The target, alkaline shock protein 23 from Clostridiaceae (possibly one domain of it): MDENINVTEEVGSVRIASDVITVIASIAATEIKGVASLGGKDFAEKFGVKSASKGVKVQVSEEDTTIDIHLVIEYGVKILDVASKVQQNVKKSVETMSGLSVSCVNVHVQGITMPKEDKAE
The starting binder, a minibinder of 89 residues: SPLLKAYAKIMSALFSFSGEVMRKNPGLSEEEKLERMRAYERIWKRLAERGEEESGEDIKYKARLYRDKDGNLVLDFKLIKYKFRLRAN

Predicted starting complex, target first:
Amino acid sequence: MDENINVTEEVGSVRIASDVITVIASIAATEIKGVASLGGKDFAEKFGVKSASKGVKVQVSEEDTTIDIHLVIEYGVKILDVASKVQQNVKKSVETMSGLSVSCVNVHVQGITMPKEDKAE
Amino acid sequence: SPLLKAYAKIMSALFSFSGEVMRKNPGLSEEEKLERMRAYERIWKRLAERGEEESGEDIKYKARLYRDKDGNLVLDFKLIKYKFRLRAN
């Protein structure tokens, strides 16, 4: 019987929370129209999924959380509008889901996609 | 597939984290509890979708956000053979 993997509640540490926050931020950033992908190197393989935390770095302290997100932007979009929406959605999603205070979401535009009809990504 | 198991581990970690947050914050208003549960539901659905896209496997999921007979908010999430339940007491 290979179903129903038992989900055991684990007491989270600051390190574990950082990994989970990274995934939340990754999802929230990619929800924004105009974000083609997250850039940068894959930082963690703890979960065996490279894309889950790609381009996101989270620093959690006692009072504060800082998030750095590296983006590749779609051709033809207003970069500042997209970046602002990413900042807002990431901050709101992380604060709502974790209860942590996010002081800063830094958005780093790594590049822009080429203007092509085939979705080469 | 190894990729599906990896996504189940991410979901398990997120579930454990979510439960800890809910237990440490018992004074949330009903509006705050609902907002938080909807955010979990949204992120879990997107994780399942990303898993389907990356693995190429047909990942079926069901999510229900409801109140039980005691009035507690419950988020049930089933991902193929994995079941997760988050209760906000």
């Amino acid at each position: 019987m290979d179903e129903n993997i038992n989900v055991t509640e684990e007491v989270g540490s600051v390190r574990i929370a950082s990994d989970v926050i990274t995934v939340i931020a990754s999802i929230a950033a990619t929800e924004i129209k105009g974000v083609a992908s997250l850039g940068g190197k894959d930082f963690a393989e703890k979960f065996g999924v490279k894309s889950a935390s790609k381009g996101v770095k989270v620093q959690v302290s006692e009072e504060d959380t800082t998030i750095d997100i590296h983006l590749v932007i779609e051709y033809g979009v207003k970069i500042l509008d997209v970046a602002s929406k990413v900042q807002q959605n990431v901050k709101k999603s992380v604060e709502t889901m974790s209860g942590l205070s996010v002081s800063c979401v830094n958005v780093h535009v790594q590049g822009i996609t080429m203007p092509k009809e085939d979705k080469a990504e | 597939s190894p990729l599906l198991k990896a996504y189940a581990k991410i979901m398990s970690a997120l579930f454990s984290f979510s439960g800890e947050v809910m237990r440490k914050n018992p004074g949330l208003s009903e509006e705050e509890k609902l907002e938080r549960m909807r955010a979990y539901e949204r992120i879990w659905k997107r994780l399942a979708e990303r898993g389907e896209e990356e693995s190429g496997e047909d990942i079926k999921y069901k999510a229900r956000l409801y109140r039980d007979k005691d009035g507690n908010l419950v988020l049930d999430f089933k991902l193929i053979k994995y079941k997760f339940r988050l209760r906000a007491n």

The site on the target is a mostly greasy surface with polar edges. Its helices supply Ala17, Val20, Val23, Ile24 and Ile27, with Met97 on another helix and Phe47, Gly48 and Val49 on a loop. Around these lie Glu31, Ser51, Lys92, Ser93, Thr96 and Ser98. The binder meets this surface with its first two helices. Helix 1 runs from Ala6 to Val21 along the contact, and helix 2 from Glu35 to Glu54.

Everything here, structures and outcomes alike, is computed: a predicted shift in binding, never a measured one. Each step tries one or more substitutions on the baseline, the best design so far, and the baseline changes only when a variant outscores it.

The first step is Lys9Arg/Glu20Gln/Tyr40Ala. On helix 1, Lys9 lightly touches the target's Phe47 and Glu20 grazes its Gly12. On helix 2, Tyr40 lies against the target's Met97 and hydrogen-bonds to that residue's backbone. The variant is inferior by the score, so the baseline stands. Arg9 and Gln20 hold no lasting contact, and Ala40 only grazes Met97. Alanine has neither tyrosine's aromatic ring nor its hydroxyl, which probably contributes, though the three changes are not separated.

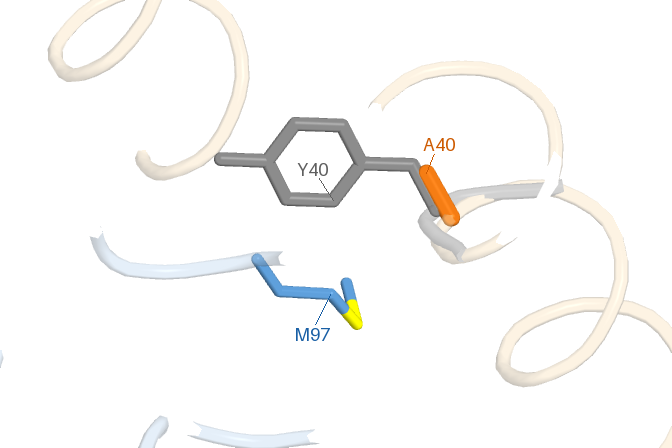
Tyr40Ala beside the target's Met97, with the old side chain in gray, the new one in orange and the target in blue. Here and below, any dashes link polar atoms that lie close in one sampled model; the discussion ignores those that don't recur across predictions.

Next comes Ala6His, near the start of helix 1, where the small Ala6 sits against the target's Gly48. By the score this is far inferior, and the baseline is kept. The model finds no placement it trusts, so no new contacts can be read. Histidine is much bulkier than alanine, and a likely reason is that this close spot has little room for it.

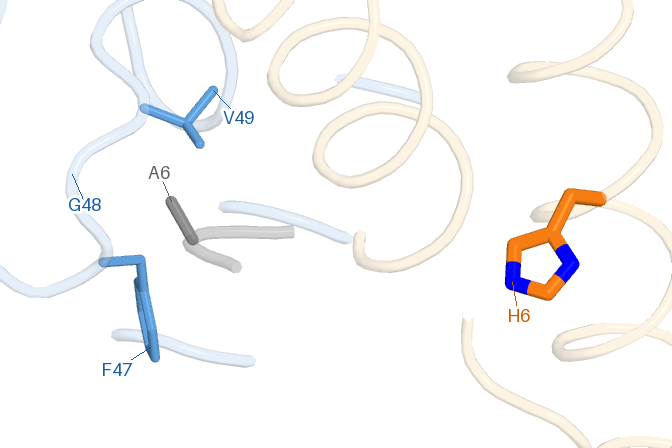
Ala6His laid onto the earlier design's pose, near the target's Phe47, Gly48 and Val49.

The third step pairs Leu14Phe with Lys81Tyr. Leu14, on helix 1, nestles against the target's Val20 and Ile24; Lys81, in a loop, has no steady contact with the target. The pair is far inferior by the score and is dropped. The binding pose is no longer predicted with confidence. Phenylalanine is also greasy but larger than leucine, so a poorer fit at position 14 is possible, but the pairing leaves the cause open.

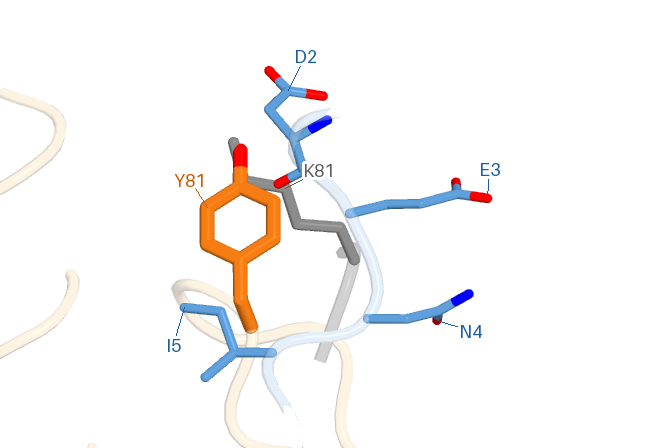
Lys81Tyr laid onto the earlier design's pose, with the target's Asp2, Glu3, Asn4 and Ile5.

Arg50Asp acts on helix 2. Arg50 hydrogen-bonds to the target's Ser26 and Thr30 and rests on Ile27. The score puts the variant far below the baseline, which remains. No dependable contacts replace the old ones. Aspartate is shorter and carries the opposite charge, so it probably cannot take over arginine's role.

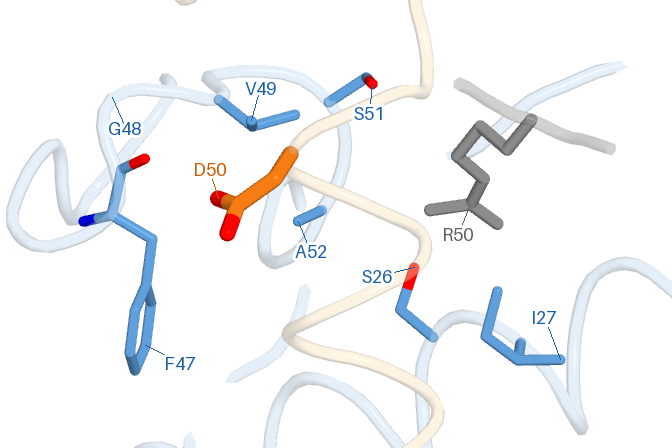
Arg50Asp laid onto the earlier design's pose, around the target's Ser26, Ile27, Phe47, Gly48, Val49, Ser51 and Ala52.

The fifth step is Lys9Ser/Phe15Met/Lys81Asp. Lys9 just reaches the target's Phe47, while Phe15 and Lys81 have no steady partner on the target. The triple variant is far inferior by the score, and the baseline holds. Its pose is too uncertain to interpret. With so little contact to lose, the old interface does not explain the size of the drop, nor can it be assigned to one substitution.

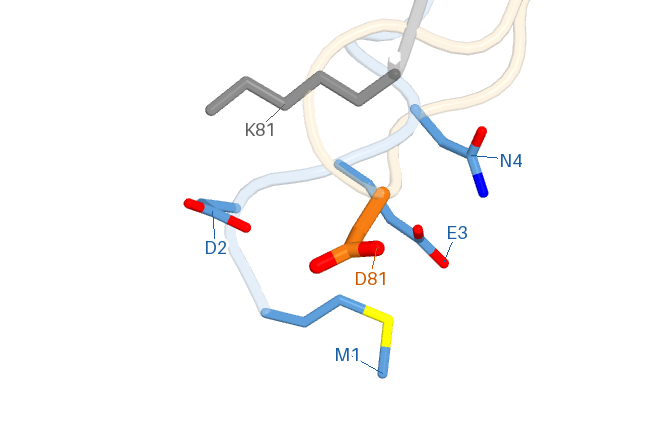
Lys81Asp laid onto the earlier design's pose, near the target's Met1, Asp2, Glu3 and Asn4.

Asn25Gln changes the loop between the binder's two helices. Asn25 makes no steady contact with the target. The variant is superior by the score and becomes the baseline. Gln25 now lightly touches the target's Ser98 and Gly99. Glutamine keeps asparagine's amide group on a longer side chain, and that added reach may be what helps.

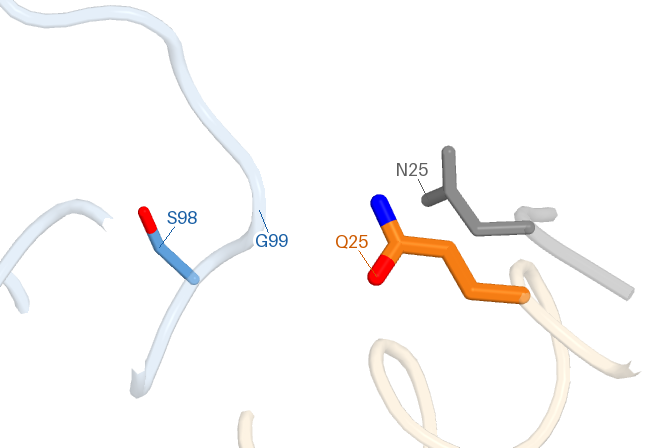
Asn25Gln beside the target's Ser98 and Gly99.

Leu14Lys returns to helix 1, where Leu14 still packs against the target's Val20 and Ile24. By the score the result is far inferior, and the Gln25 design stays as the baseline. The model cannot settle on a binding pose. Here the substitution stands alone, and the probable reason is plain: a charged lysine is poorly suited to a greasy pocket.

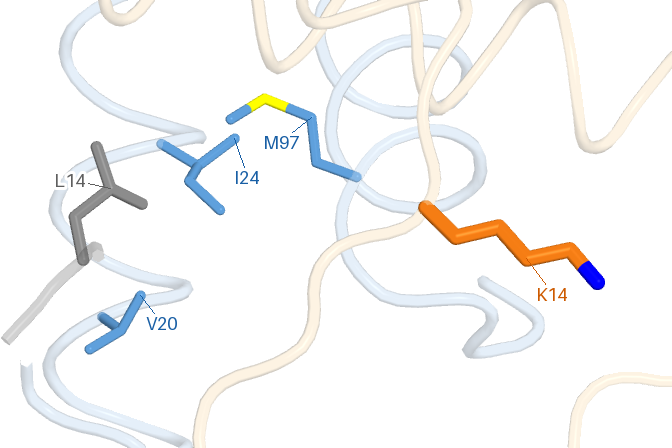
Leu14Lys laid onto the earlier design's pose, with the target's Val20, Ile24 and Met97.

Phe15Glu/Glu20Lys/Arg42Gln follows. Phe15 skims the target's Val7, and Glu20 has no lasting contact. Arg42, on helix 2, forms a salt bridge with the target's Glu31 and a hydrogen bond to its Ser93. The combination is far inferior by the score and is not carried forward. No new interface is predicted with confidence. Gln42 has no charge with which to answer Glu31, which may matter, but the other two changes could share the blame.

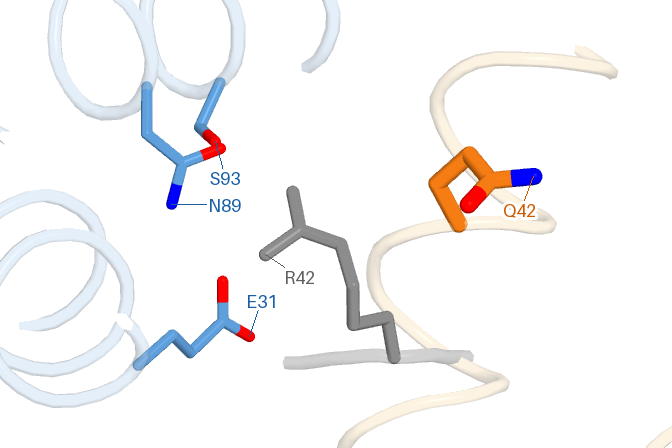
Arg42Gln laid onto the earlier design's pose, near the target's Glu31, Asn89 and Ser93.

Ala6Arg revisits the start of helix 1, with Ala6 now resting on both Gly48 and Val49 of the target. The score again falls far below the baseline, which is unchanged. The arginine has no reliable modelled position. Like histidine, it is far larger than alanine, so crowding is again the likely reason.

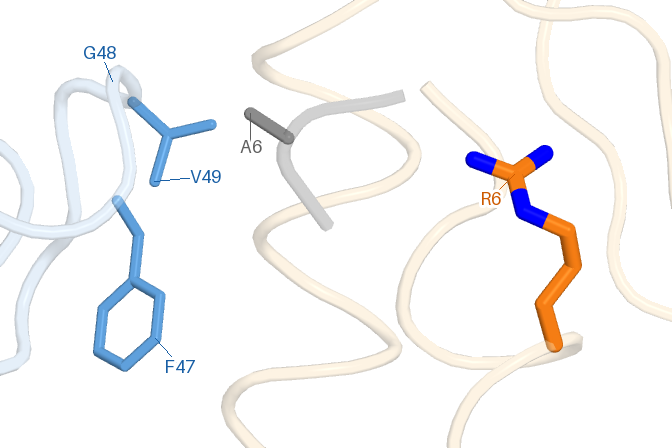
Ala6Arg laid onto the earlier design's pose, with the target's Phe47, Gly48 and Val49.

The next step joins Ala13Val to Arg50Ala. Ala13 sits against the target's Phe47, and Arg50 hydrogen-bonds to Ser26, including its backbone, and to Thr30. The double variant is far inferior by the score, leaving the baseline in place. Its contacts cannot be read with any confidence. Ala50 cannot make side-chain hydrogen bonds, a plausible loss, yet the extra bulk of Val13 is not ruled out.

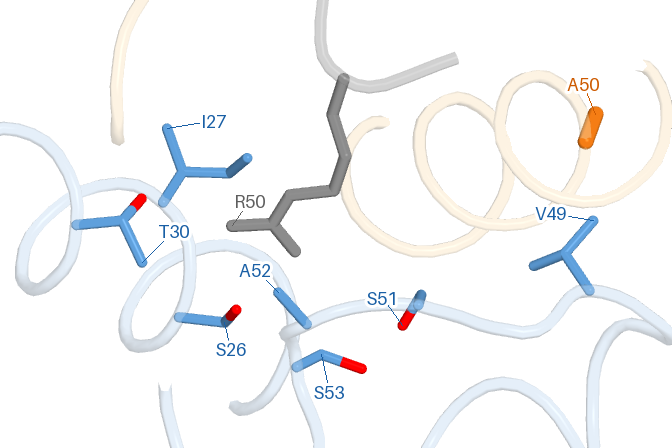
Arg50Ala laid onto the earlier design's pose, around the target's Ser26, Ile27, Thr30, Val49, Ser51, Ala52 and Ser53.

Arg36Tyr/Arg85Val changes one residue at the interface and one away from it. Arg36, on helix 2, packs against the target's Thr96 and hydrogen-bonds to its backbone; Arg85, on a strand, has no steady contact. This variant is far inferior by the score, so the baseline persists. The predicted pose is unreliable. Tyrosine lacks arginine's charge and long, flexible chain, which may cost the hold on Thr96, though Arg85Val is not tested separately.

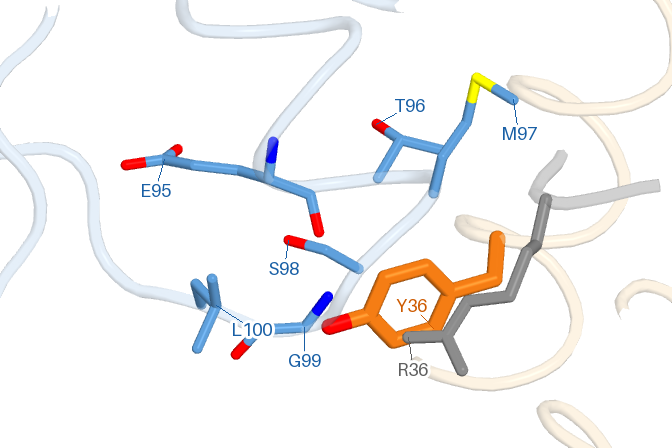
Arg36Tyr laid onto the earlier design's pose, with the target's Glu95, Thr96, Met97, Ser98, Gly99 and Leu100.

Leu47Ala/Arg50Glu/Glu54Arg alters three positions along helix 2. Leu47 packs on the target's Ile27, Arg50 keeps its hydrogen bonds to Ser26 and Thr30, and Glu54 brushes Ser51. Together the substitutions prove far inferior by the score, and the baseline does not move. No trustworthy contacts emerge. The trio trims a greasy side chain and reverses two charges, any of which could be responsible.

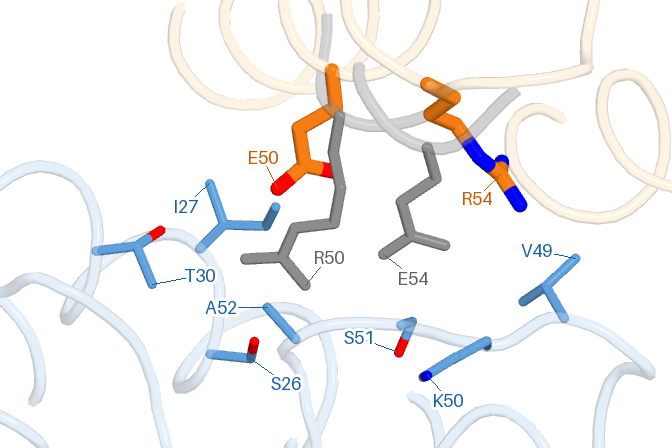
Arg50Glu and Glu54Arg laid onto the earlier design's pose, near the target's Ser26, Ile27, Thr30, Val49, Lys50, Ser51 and Ala52.

Gly19Glu/Gly51Leu replaces two glycines, one on each helix, neither of which steadily touches the target. The pair is far superior by the score and becomes the new baseline. Neither Glu19 nor Leu51 gains a steady contact. Elsewhere, Gln25 picks up a hydrogen bond to the backbone of the target's Ser98, while Ala6 loses its packing on Gly48. These small shifts do not account for so large a gain, and the two substitutions cannot be ranked against each other.

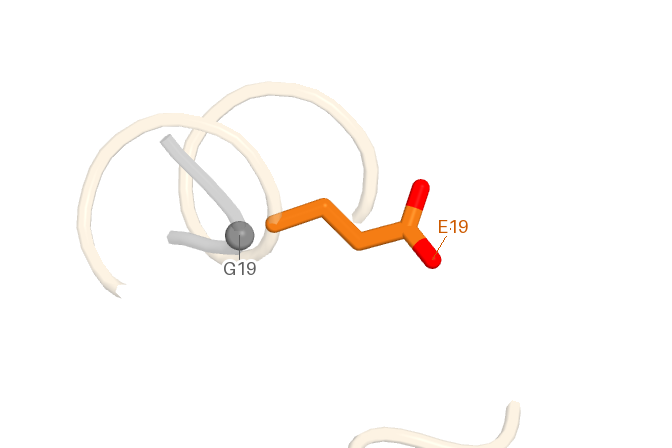
Gly19Glu on helix 1, with no target residue close enough to be drawn.

Ala39Ile/Arg50Ser works on helix 2 again. Ala39 packs on the target's Met97; Arg50 hydrogen-bonds to Ser26 and Thr30 and lies against Ile27 and Phe43. The variant is far inferior by the score, and the baseline remains. The model offers no firm pose. Serine is polar but much shorter than arginine, so lost reach is one possible reason; the bulk of Ile39 is another suspect.

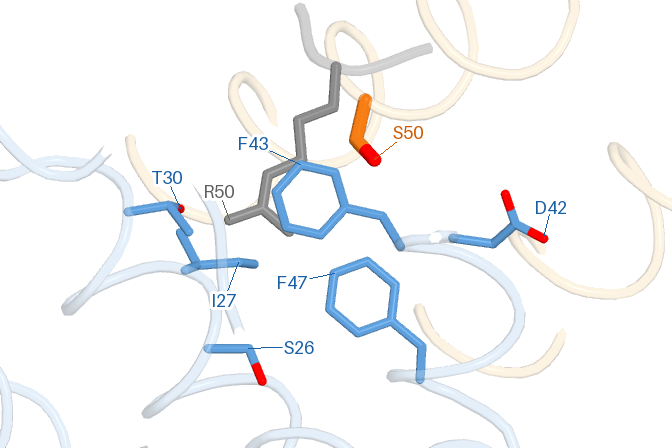
Arg50Ser near the target's Ser26, Ile27, Thr30, Asp42, Phe43 and Phe47.

Val21Thr/Glu41Lys comes next. Val21, on helix 1, packs on the target's Ser98, and Glu41, on helix 2, has no steady contact. The variant is level with the baseline by the score and does not replace it. Thr21 still packs on Ser98, and Lys41 finds no partner. Threonine and valine are similar in size, which fits the small effect.

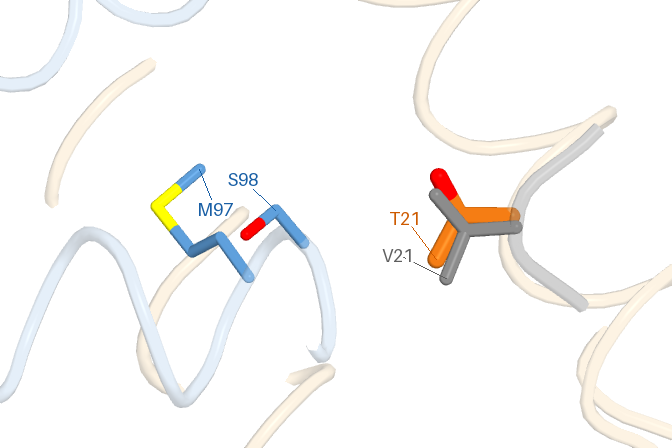
Val21Thr beside the target's Met97 and Ser98.

The sixteenth step is Phe15Ala/Trp44Met/Arg50Gln. Phe15 and Trp44 make no steady contact with the target, while Arg50 has its hydrogen bonds to Ser26 and Thr30 and its packing on Ile27 and Phe43. The triple variant is superior by the score and becomes the baseline. Ala15 and Met44 remain without contacts; Gln50 swaps the old set for a hydrogen bond to Ser51, and Gln25 loses its bond to Ser98's backbone. Gln50 is neutral yet still long and polar, which may suit this edge, but the gain belongs to all three changes together.

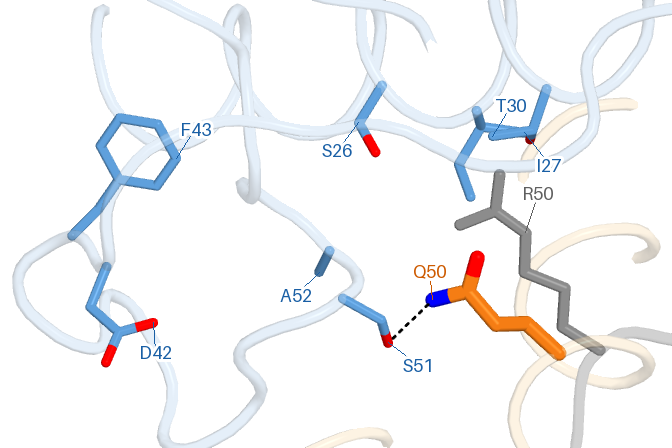
Arg50Gln near the target's Ser26, Ile27, Thr30, Asp42, Phe43, Ser51 and Ala52.

This is the best design overall, far superior to the start by the score, and it carries Phe15Ala, Gly19Glu, Asn25Gln, Trp44Met, Arg50Gln and Gly51Leu: SPLLKAYAKIMSALASFSEEVMRKQPGLSEEEKLERMRAYERIMKRLAEQLEEESGEDIKYKARLYRDKDGNLVLDFKLIKYKFRLRAN

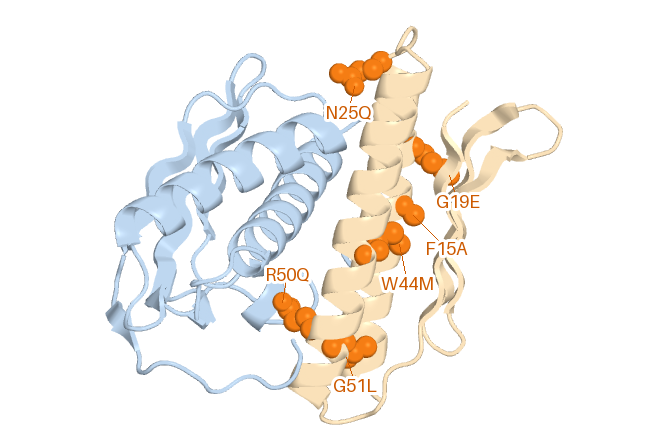
The whole final complex, with the target in pale blue, the binder in pale orange and the side chains that differ from the start as orange spheres.

What does this target want from a binder? The predictions favor a greasy face on helix 1, with Ile10, Leu14 and Phe17 set against the target's hydrophobic surface. Lysine at position 14 is strongly disfavored, and phenylalanine fares badly there in company with another change. Position 6 should stay small, since histidine and arginine each fail alone. Position 21 seems to accept valine or threonine.

On helix 2, the modelled contacts favor Tyr40 on Met97, Arg36 at Thr96, Arg42 opposite Glu31, and Ile43 and Leu47 over Ile27. Replacements at 36, 40, 42 and 47 all come with losses, but always alongside other changes, so their individual weight is unproven. At position 50, aspartate fails alone, and glutamate, alanine and serine fail in combinations; glutamine appears in a winning one. A long, neutral, polar side chain is therefore a reasonable choice, and an acidic one is best avoided. In the connecting loop, glutamine at 25 is favored on its own evidence.

Finally, look beyond the contacts. Replacing Gly19 and Gly51 together brings a large predicted gain without touching the target, so positions behind the interface deserve attention too, even when the reason stays unclear.